User: What chemical problem does this site on an actinomycete endonuclease domain-containing protein pose for a nanobody?

Expert: The site is largely nonpolar, with tryptophans, methionines and branched side chains spread over helices and strands. A binder has to cover that greasy surface closely without burying polar groups that have no partner. Nothing here is measured: the structures and outcomes all come from computational prediction.

User: These are the sequences, numbered sequentially rather than by an antibody scheme.

Target: MGRVDMLVGSRLVIEVDSVAHHTDASAYSNDRRRDLELVSRGYLVVRITWHQVMYDWERVEQHILEIVGAGDHLGRVRAA

Starting nanobody: DVQLVESGGGLVQAGGSLGLSCAASGTDFIILLVGWYRQAPGKQREMVATSAGDGDTNYADSAKGRFTISRDNAKNTVYLQMNSLKPEDTAVYYCNYRVLSPRPGAGSYWGQGTQVTVSS

Computed backbone of the complex, before any changes:
């Protein structure tokens, strides 16, 4: 669904979405279903909020760089 | 890698208007947040306006009602329209981008700054 995601390396998927209001249960459920599918195929899924982008970015950036520095963004994933 | 080019600064009389722009170039990145910050001599850098990828905008109290942030996503460019300028708005203005990229995953980039001087 229309939100930001980025594949870092071969298996790290970073998703940014808005969960400021929980009035769209369909979008919420679709996000959870997609995450389960990605993880079942071997992806690491990092989900962050727009609030974190605006107010906690230094911590978010640090954690993403730590994952990459450890090489955990690399590895095999399975086709659907 | 992301490169930023700021423009639009200059000298303007109090009550006047000035538009700033900041173009981001490079490949393979997604812009999560763009923002304008300013730093007057002897002061700490402060936020002026931000525009998030979800469409949310935020303004410092000193900018509300006078400044407008906008984006042209096709050009990866952010703008700051500054109206009703005051001598207190005199500062070096910096753009800042927070991005996701395939390498190194995430980043924060600053422009070199553009001087805005408001004379009375």
């Amino acid at each position: 669904m229309g939100r930001v995601d980025m594949l870092v390396g071969s298996r790290l998927v970073i998703e940014v979405d808005s969960v400021a209001h929980h009035t769209d249960a369909s979008a919420y459920s679709n996000d959870r279903r997609r995450d389960l599918e990605l993880v079942s195929r071997g992806y690491l899924v990092v989900r962050i909020t727009w609030h974190q982008v605006m107010y906690d970015w230094e911590r978010v950036e640090q954690h993403i760089l730590e994952i990459v520095g450890a090489g955990d963004h690399l590895g095999r994933v399975r086709a659907a | 890698d992301v490169q930023l080019v700021e423009s639009g600064g200059g000298l303007v009389q109090a009550g006047g208007s000035l538009g700033l722009s900041c173009a981001a170039s490079g490949t393979d990145f997604i812009i999560l947040l763009v923002g304008w910050y300013r730093q007057a001599p002897g002061k700490q850098r402060e936020m002026v306006a931000t525009s998030a990828g979800d469409g949310d905008t935020n303004y410092a109290d000193s900018a509300k009602g006078r400044f407008t942030i906008s984006r042209d996503n096709a050009k990866n460019t952010v703008y700051l329209q500054m109206n009703s300028l005051k001598p207190e708005d005199t500062a070096v203005y910096y753009c800042n981008y927070r991005v996701l990229s395939p390498r190194p995953g995430a980043g924060s980039y600053w422009g070199q700054g553009t001087q805005v001087t408001v004379s009375s």

What happens when the nanobody's isoleucine 30 goes to glutamine and glycine 53 to asparagine?

Expert: The mutant scores below the starting design. In CDR1, Ile30 lies against the target's Val4 and Met6, whereas Gln30 keeps only Val4. In CDR2, Gly53 grazes target Trp50, and Asn53 grazes Val4 too. Polar amides may suit this greasy patch poorly, though neither mutation can be blamed alone.

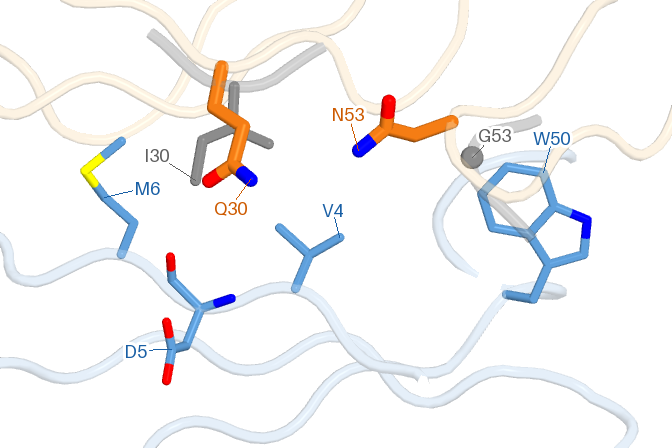
Isoleucine 30 to glutamine and glycine 53 to asparagine, with old side chains gray, new ones orange, and target Val4, Asp5, Met6 and Trp50 blue. Dashes in these pictures mark polar contacts in a single prediction; the text counts only contacts that most of the models share.

User: What about proline 104 to serine, in CDR3?

Expert: Predicted binding is stronger, and this becomes the working design. Pro104 rests on target Leu65, while Ser104 only brushes Val8, Leu65 and Val68. However, the nanobody's Pro102 gains a backbone-to-backbone hydrogen bond with target Gly9. Removing the proline ring plausibly frees the loop to settle against the target's main chain.

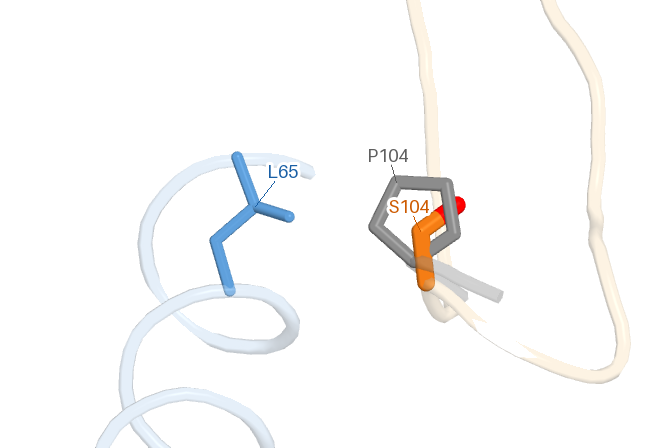
Proline 104 to serine, beside target Leu65.

User: And aspartate 28 to serine with valine 99 to isoleucine?

Expert: The modelled interface is about as good as before, so the working design stays. In CDR1, Asp28 skims target Met6, and Ser28 has no lasting contact. In CDR3, valine and isoleucine alike hardly reach target Trp57, so there seems little to gain or lose.

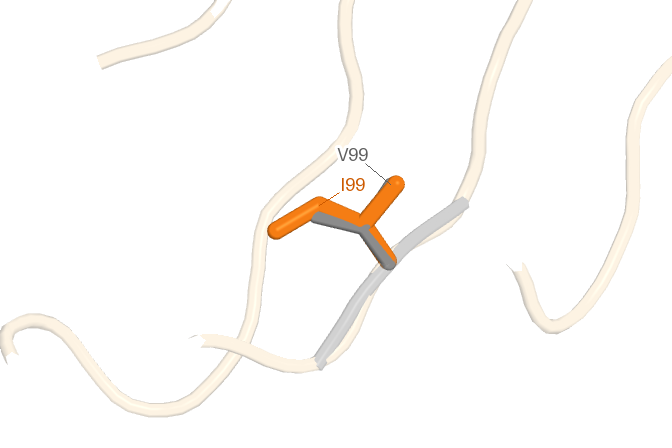
Valine 99 to isoleucine, with no target residue near enough to draw.

User: How does leucine 33 to proline fare with glycine 53 to leucine?

Expert: Predicted affinity decreases sharply. Leu33 in CDR1 contacts target Met54, and Pro33 adds Val53. Leu53 presses on target Met1 and Trp50, which glycine scarcely reaches. Meanwhile, the nanobody's Leu32 loses target Val16. Proline may distort the backbone that positions Leu32, but this pair cannot establish that.

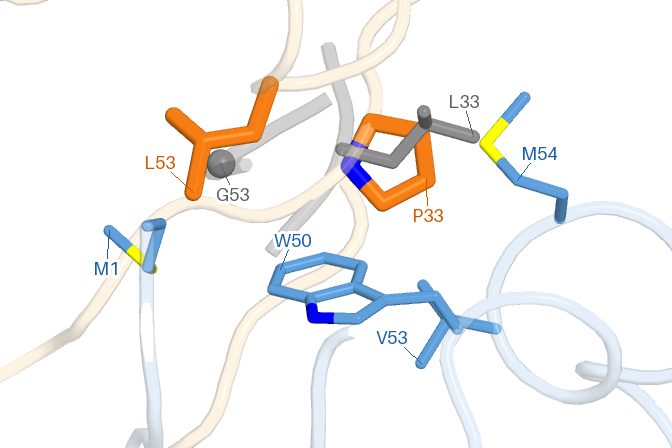
Leucine 33 to proline and glycine 53 to leucine, with target Met1, Trp50, Val53 and Met54.

User: What follows from arginine 98 to aspartate and serine 104 to tyrosine?

Expert: The mutant scores far below the working design. Arg98 in CDR3 hydrogen-bonds to the backbone of target Val53 and Met54 and lies against Trp57, while Ser104 makes only light contacts. The mutant has no reliable placement, so its contacts are unknown. Short, negative aspartate cannot donate hydrogen bonds as arginine does, and tyrosine might crowd the loop; either could be responsible.

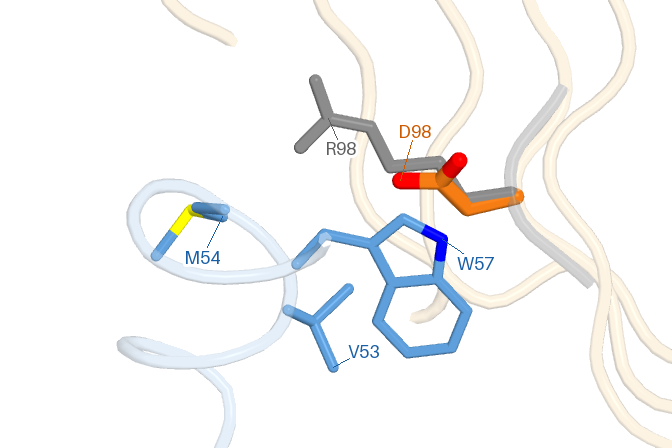
Arginine 98 to aspartate, laid onto the earlier pose, with target Val53, Met54 and Trp57.

User: Suppose leucine 32 goes to tyrosine and proline 102 to alanine.

Expert: The modelled interface deteriorates severely, leaving no trustworthy binding position. In the working design, Leu32 nestles among target Val16, Trp50, Val53 and Trp57, and Pro102 covers Met6 while bonding to Gly9. Tyrosine may be too large and polar for that hollow, and alanine may loosen CDR3, but their effects are not separated.

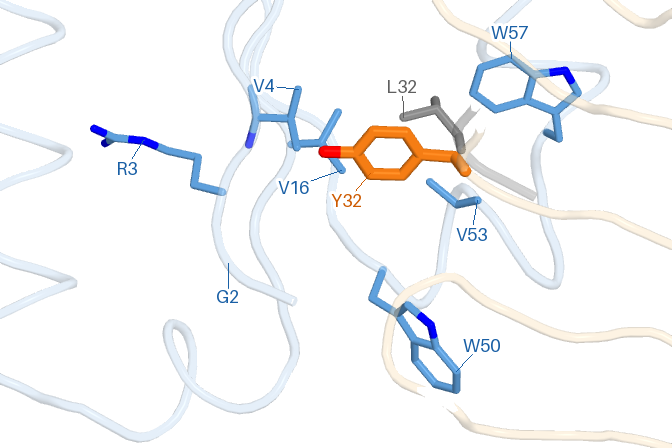
Leucine 32 to tyrosine, with target Gly2, Arg3, Val4, Val16, Trp50, Val53 and Trp57.

User: What about asparagine 58 to arginine with serine 108 to threonine?

Expert: Predicted affinity increases, and both mutations join Ser104 in the working design. In CDR2, Asn58 only grazes target Met54 and Tyr55, whereas the longer Arg58 lies along Met54 and hydrogen-bonds to Tyr55. In CDR3, Thr108 keeps serine's backbone hydrogen bond to target Glu61 and adds bonds to Trp57 and Glu61. Threonine's branch may help orient its hydroxyl, though the credit belongs to the pair.

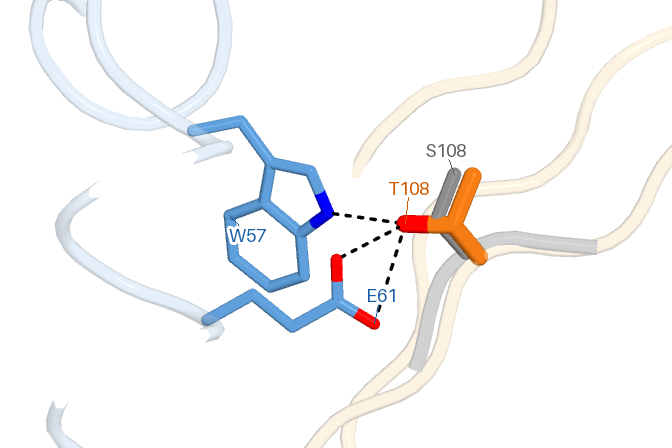
Serine 108 to threonine, with target Trp57 and Glu61.

User: Does aspartate 54 to asparagine, in CDR2, matter?

Expert: Predicted binding is essentially unchanged, so Asp54 stays. Both side chains rest on target Trp50, which suggests that the charge is dispensable. The nanobody's Leu33, Ala52 and Arg58 gain packing against target Val53, Met54 and Tyr55, respectively, without evident benefit.

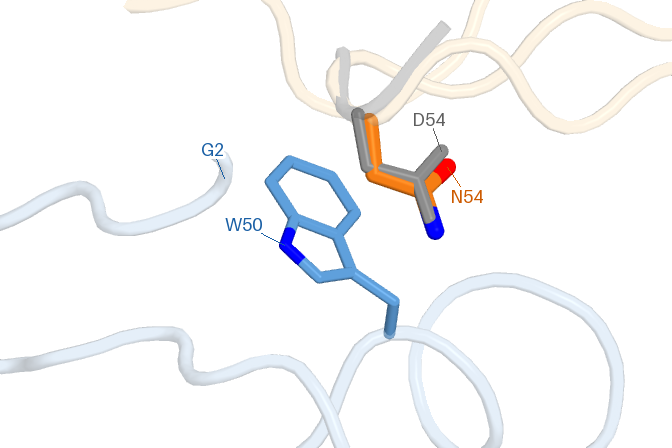
Aspartate 54 to asparagine, with target Gly2 and Trp50.

User: And aspartate 28 to phenylalanine?

Expert: It scores level with the working design and is not kept. The ring settles on target Met6, which aspartate only skims, but the nanobody's Arg58 loses its packing on Met54. These changes may cancel, or this peripheral position may simply count for little.

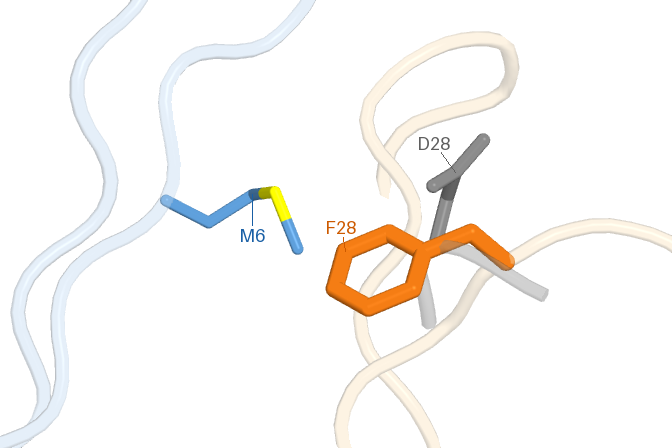
Aspartate 28 to phenylalanine, beside target Met6.

User: What does glycine 53 to leucine do alone?

Expert: Predicted affinity holds steady, and glycine stays. Leucine again replaces a faint contact with target Trp50 by packing on Met1 and Trp50. Its tolerance here points to Pro33 as the likelier cause of the earlier pair's large loss, although the working design has changed since then.

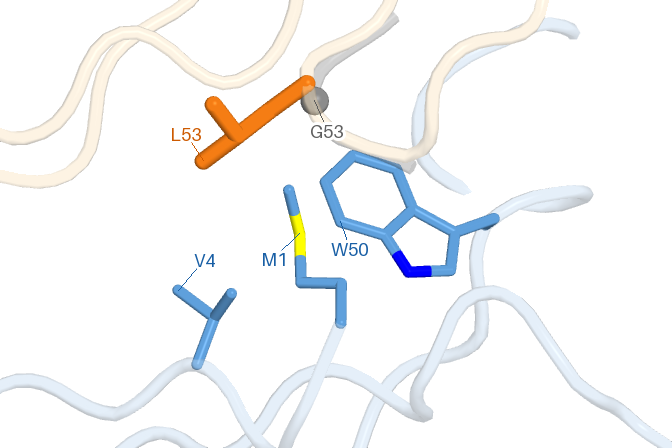
Glycine 53 to leucine, with target Met1, Val4 and Trp50.

User: How about aspartate 54 to arginine with threonine 108 to leucine?

Expert: Predicted binding is much weaker. Asp54 sits on target Trp50 and Thr108 bonds to Trp57 and Glu61, but the mutant cannot be placed with confidence. Leucine has no hydroxyl to offer those polar partners, and arginine may be too long where aspartate and asparagine fit. Either or both could explain the loss.

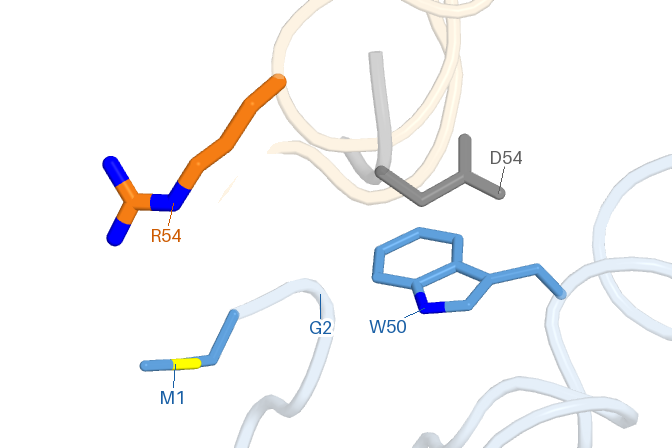
Aspartate 54 to arginine, laid onto the earlier pose, with target Met1, Gly2 and Trp50.

User: And glycine 53 to leucine with aspartate 56 to glutamate?

Expert: The modelled interface neither improves nor deteriorates, so neither is kept. Leu53 again covers target Met1 and Trp50. Also in CDR2, Glu56 reaches target Met54, which Asp56 only brushes, and the nanobody's Arg58 gains packing on Tyr55. The contacts do not explain why this brings no gain.

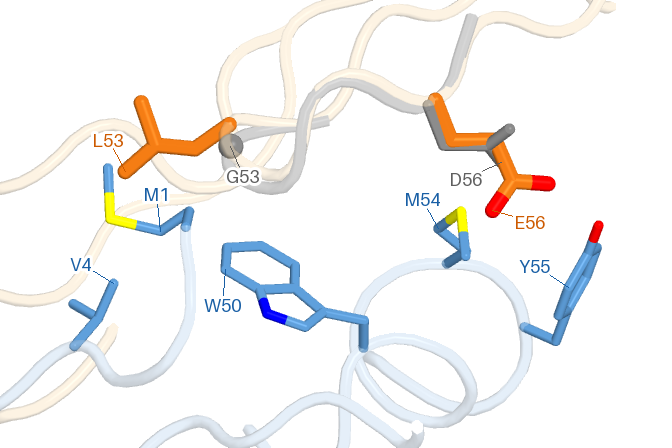
Glycine 53 to leucine and aspartate 56 to glutamate, with target Met1, Val4, Trp50, Met54 and Tyr55.

User: What happens with arginine 103 to valine, in CDR3?

Expert: The mutant scores about the same, and arginine stays. Both residues merely skirt target Val8, Val68 and His73. Exchanging a long, charged side chain for a short, nonpolar one probably matters little because neither is much engaged.

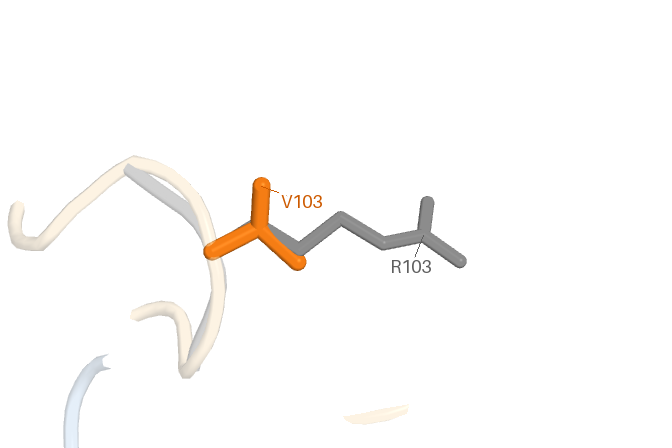
Arginine 103 to valine, with no target residue close enough to show.

User: What if arginine 103 to valine is combined with aspartate 28 to serine?

Expert: Again there is no real shift in predicted affinity, and neither is adopted. Val103 keeps the same faint contacts, and Ser28 skims target Met6 as aspartate does. The nanobody's Arg58 loses its packing on target Met54 at no apparent cost, so that contact may be secondary.

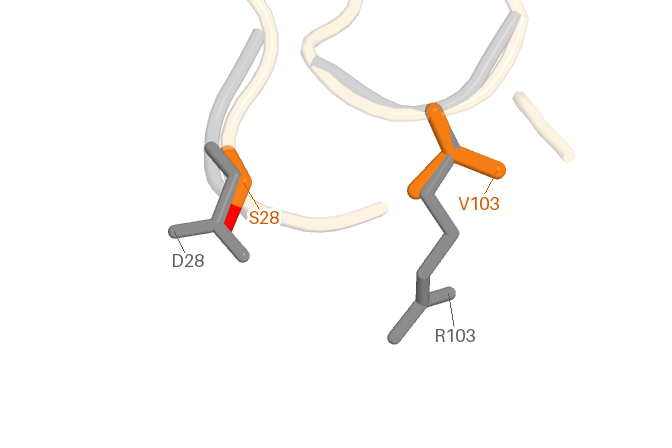
Arginine 103 to valine and aspartate 28 to serine, with no target residue within drawing range.

User: And aspartate 56 to glutamate by itself?

Expert: Predicted binding stays where it is, as does the working design. Asp56 brushes target Met54, but this time Glu56 holds no consistent contact, while the nanobody's Leu33 picks up target Val53. Glutamate's contact with Met54 therefore looks incidental.

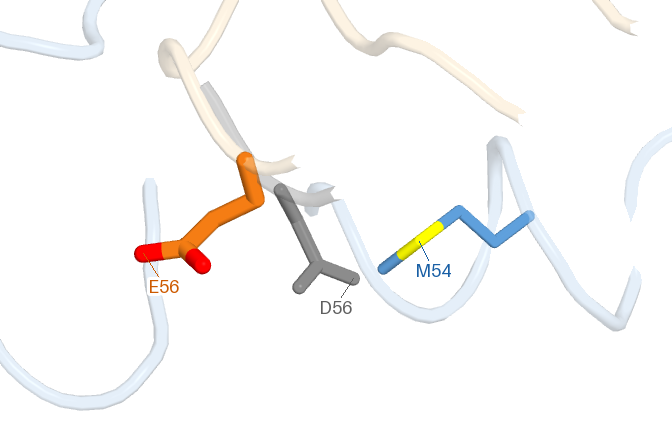
Aspartate 56 to glutamate, near target Met54.

User: How do aspartate 54 to asparagine and aspartate 56 to glutamate behave together?

Expert: They score on a par with the working design and are not carried forward. Asn54 keeps aspartate's place on target Trp50, and Glu56 packs more closely on Met54. The nanobody's Leu33, Ala52 and Arg58 gain the same contacts as with Asn54 alone. This part of CDR2 appears tolerant of conservative changes.

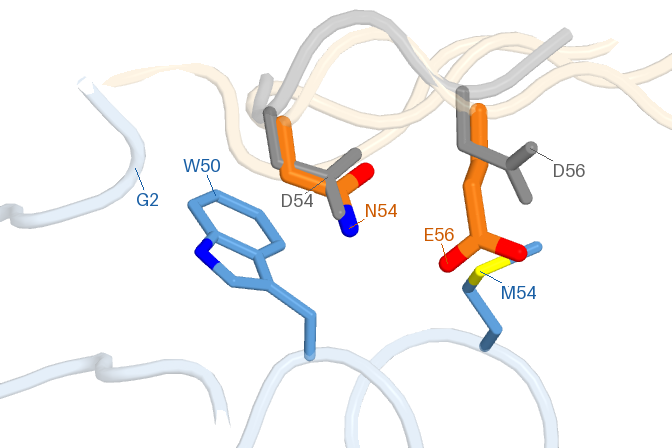
Aspartate 54 to asparagine and aspartate 56 to glutamate, with target Gly2, Trp50 and Met54.

User: What about leucine 100 to phenylalanine, in CDR3?

Expert: The modelled interface deteriorates, so leucine stays. Leu100 sits on target Met6 and Ile14. Phe100 keeps these and also reaches Val4, Val16, Ile48 and Trp57, while the nanobody's Arg58 loses its packing on Met54. The rigid ring may crowd the site and shift the nanobody; touching more residues need not mean fitting better.

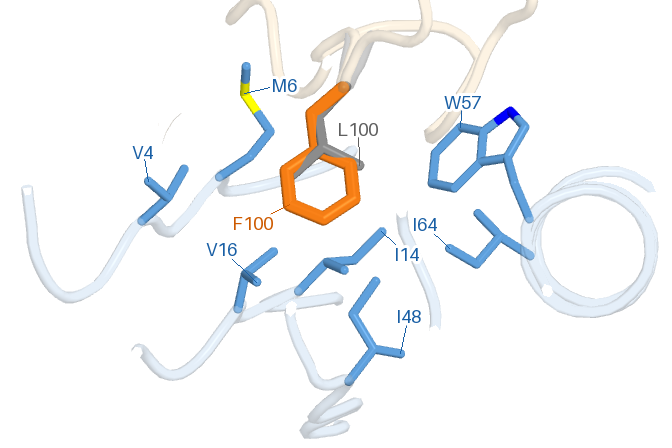
Leucine 100 to phenylalanine, with target Val4, Met6, Ile14, Val16, Ile48, Trp57 and Ile64.

User: Which design is best overall?

Expert: The one carrying proline 104 to serine, asparagine 58 to arginine and serine 108 to threonine. It scores far above the starting nanobody, and its interface is predicted with confidence.

Final nanobody: DVQLVESGGGLVQAGGSLGLSCAASGTDFIILLVGWYRQAPGKQREMVATSAGDGDTRYADSAKGRFTISRDNAKNTVYLQMNSLKPEDTAVYYCNYRVLSPRSGAGTYWGQGTQVTVSS

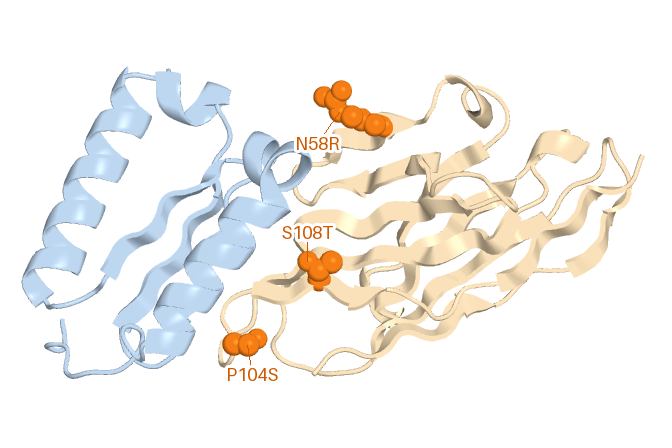
The final complex, with the target pale blue, the nanobody pale orange and the changed side chains as orange spheres.

User: So what does this target want from a binder?

Expert: The predictions favor compact nonpolar side chains at the centre. Leu32 fits among target Val16, Trp50, Val53 and Trp57, and Leu100 covers Met6 and Ile14. Ile30 and Pro102 also meet target Met6, Leu33 meets Met54, and Ala106 lies against Trp57, Glu61 and Ile64.

Around that core, they favor hydrogen bonds: from Arg98 to the target's backbone, Arg58 to target Tyr55, and Thr108 to target Trp57 and Glu61. Serine is preferred to proline at 104, apparently letting the CDR3 backbone reach target Gly9. Nanobody positions 28, 56, 99 and 103 tolerate the changes tried, with no predicted gain.

The predictions argue against phenylalanine at 100 and probably proline at 33. With less certainty, because these come only in pairs, they also discourage polar amides at 30 and 53, tyrosine at 32 or 104, alanine at 102, arginine at 54, and giving up the hydrogen-bonding side chains at 98 or 108.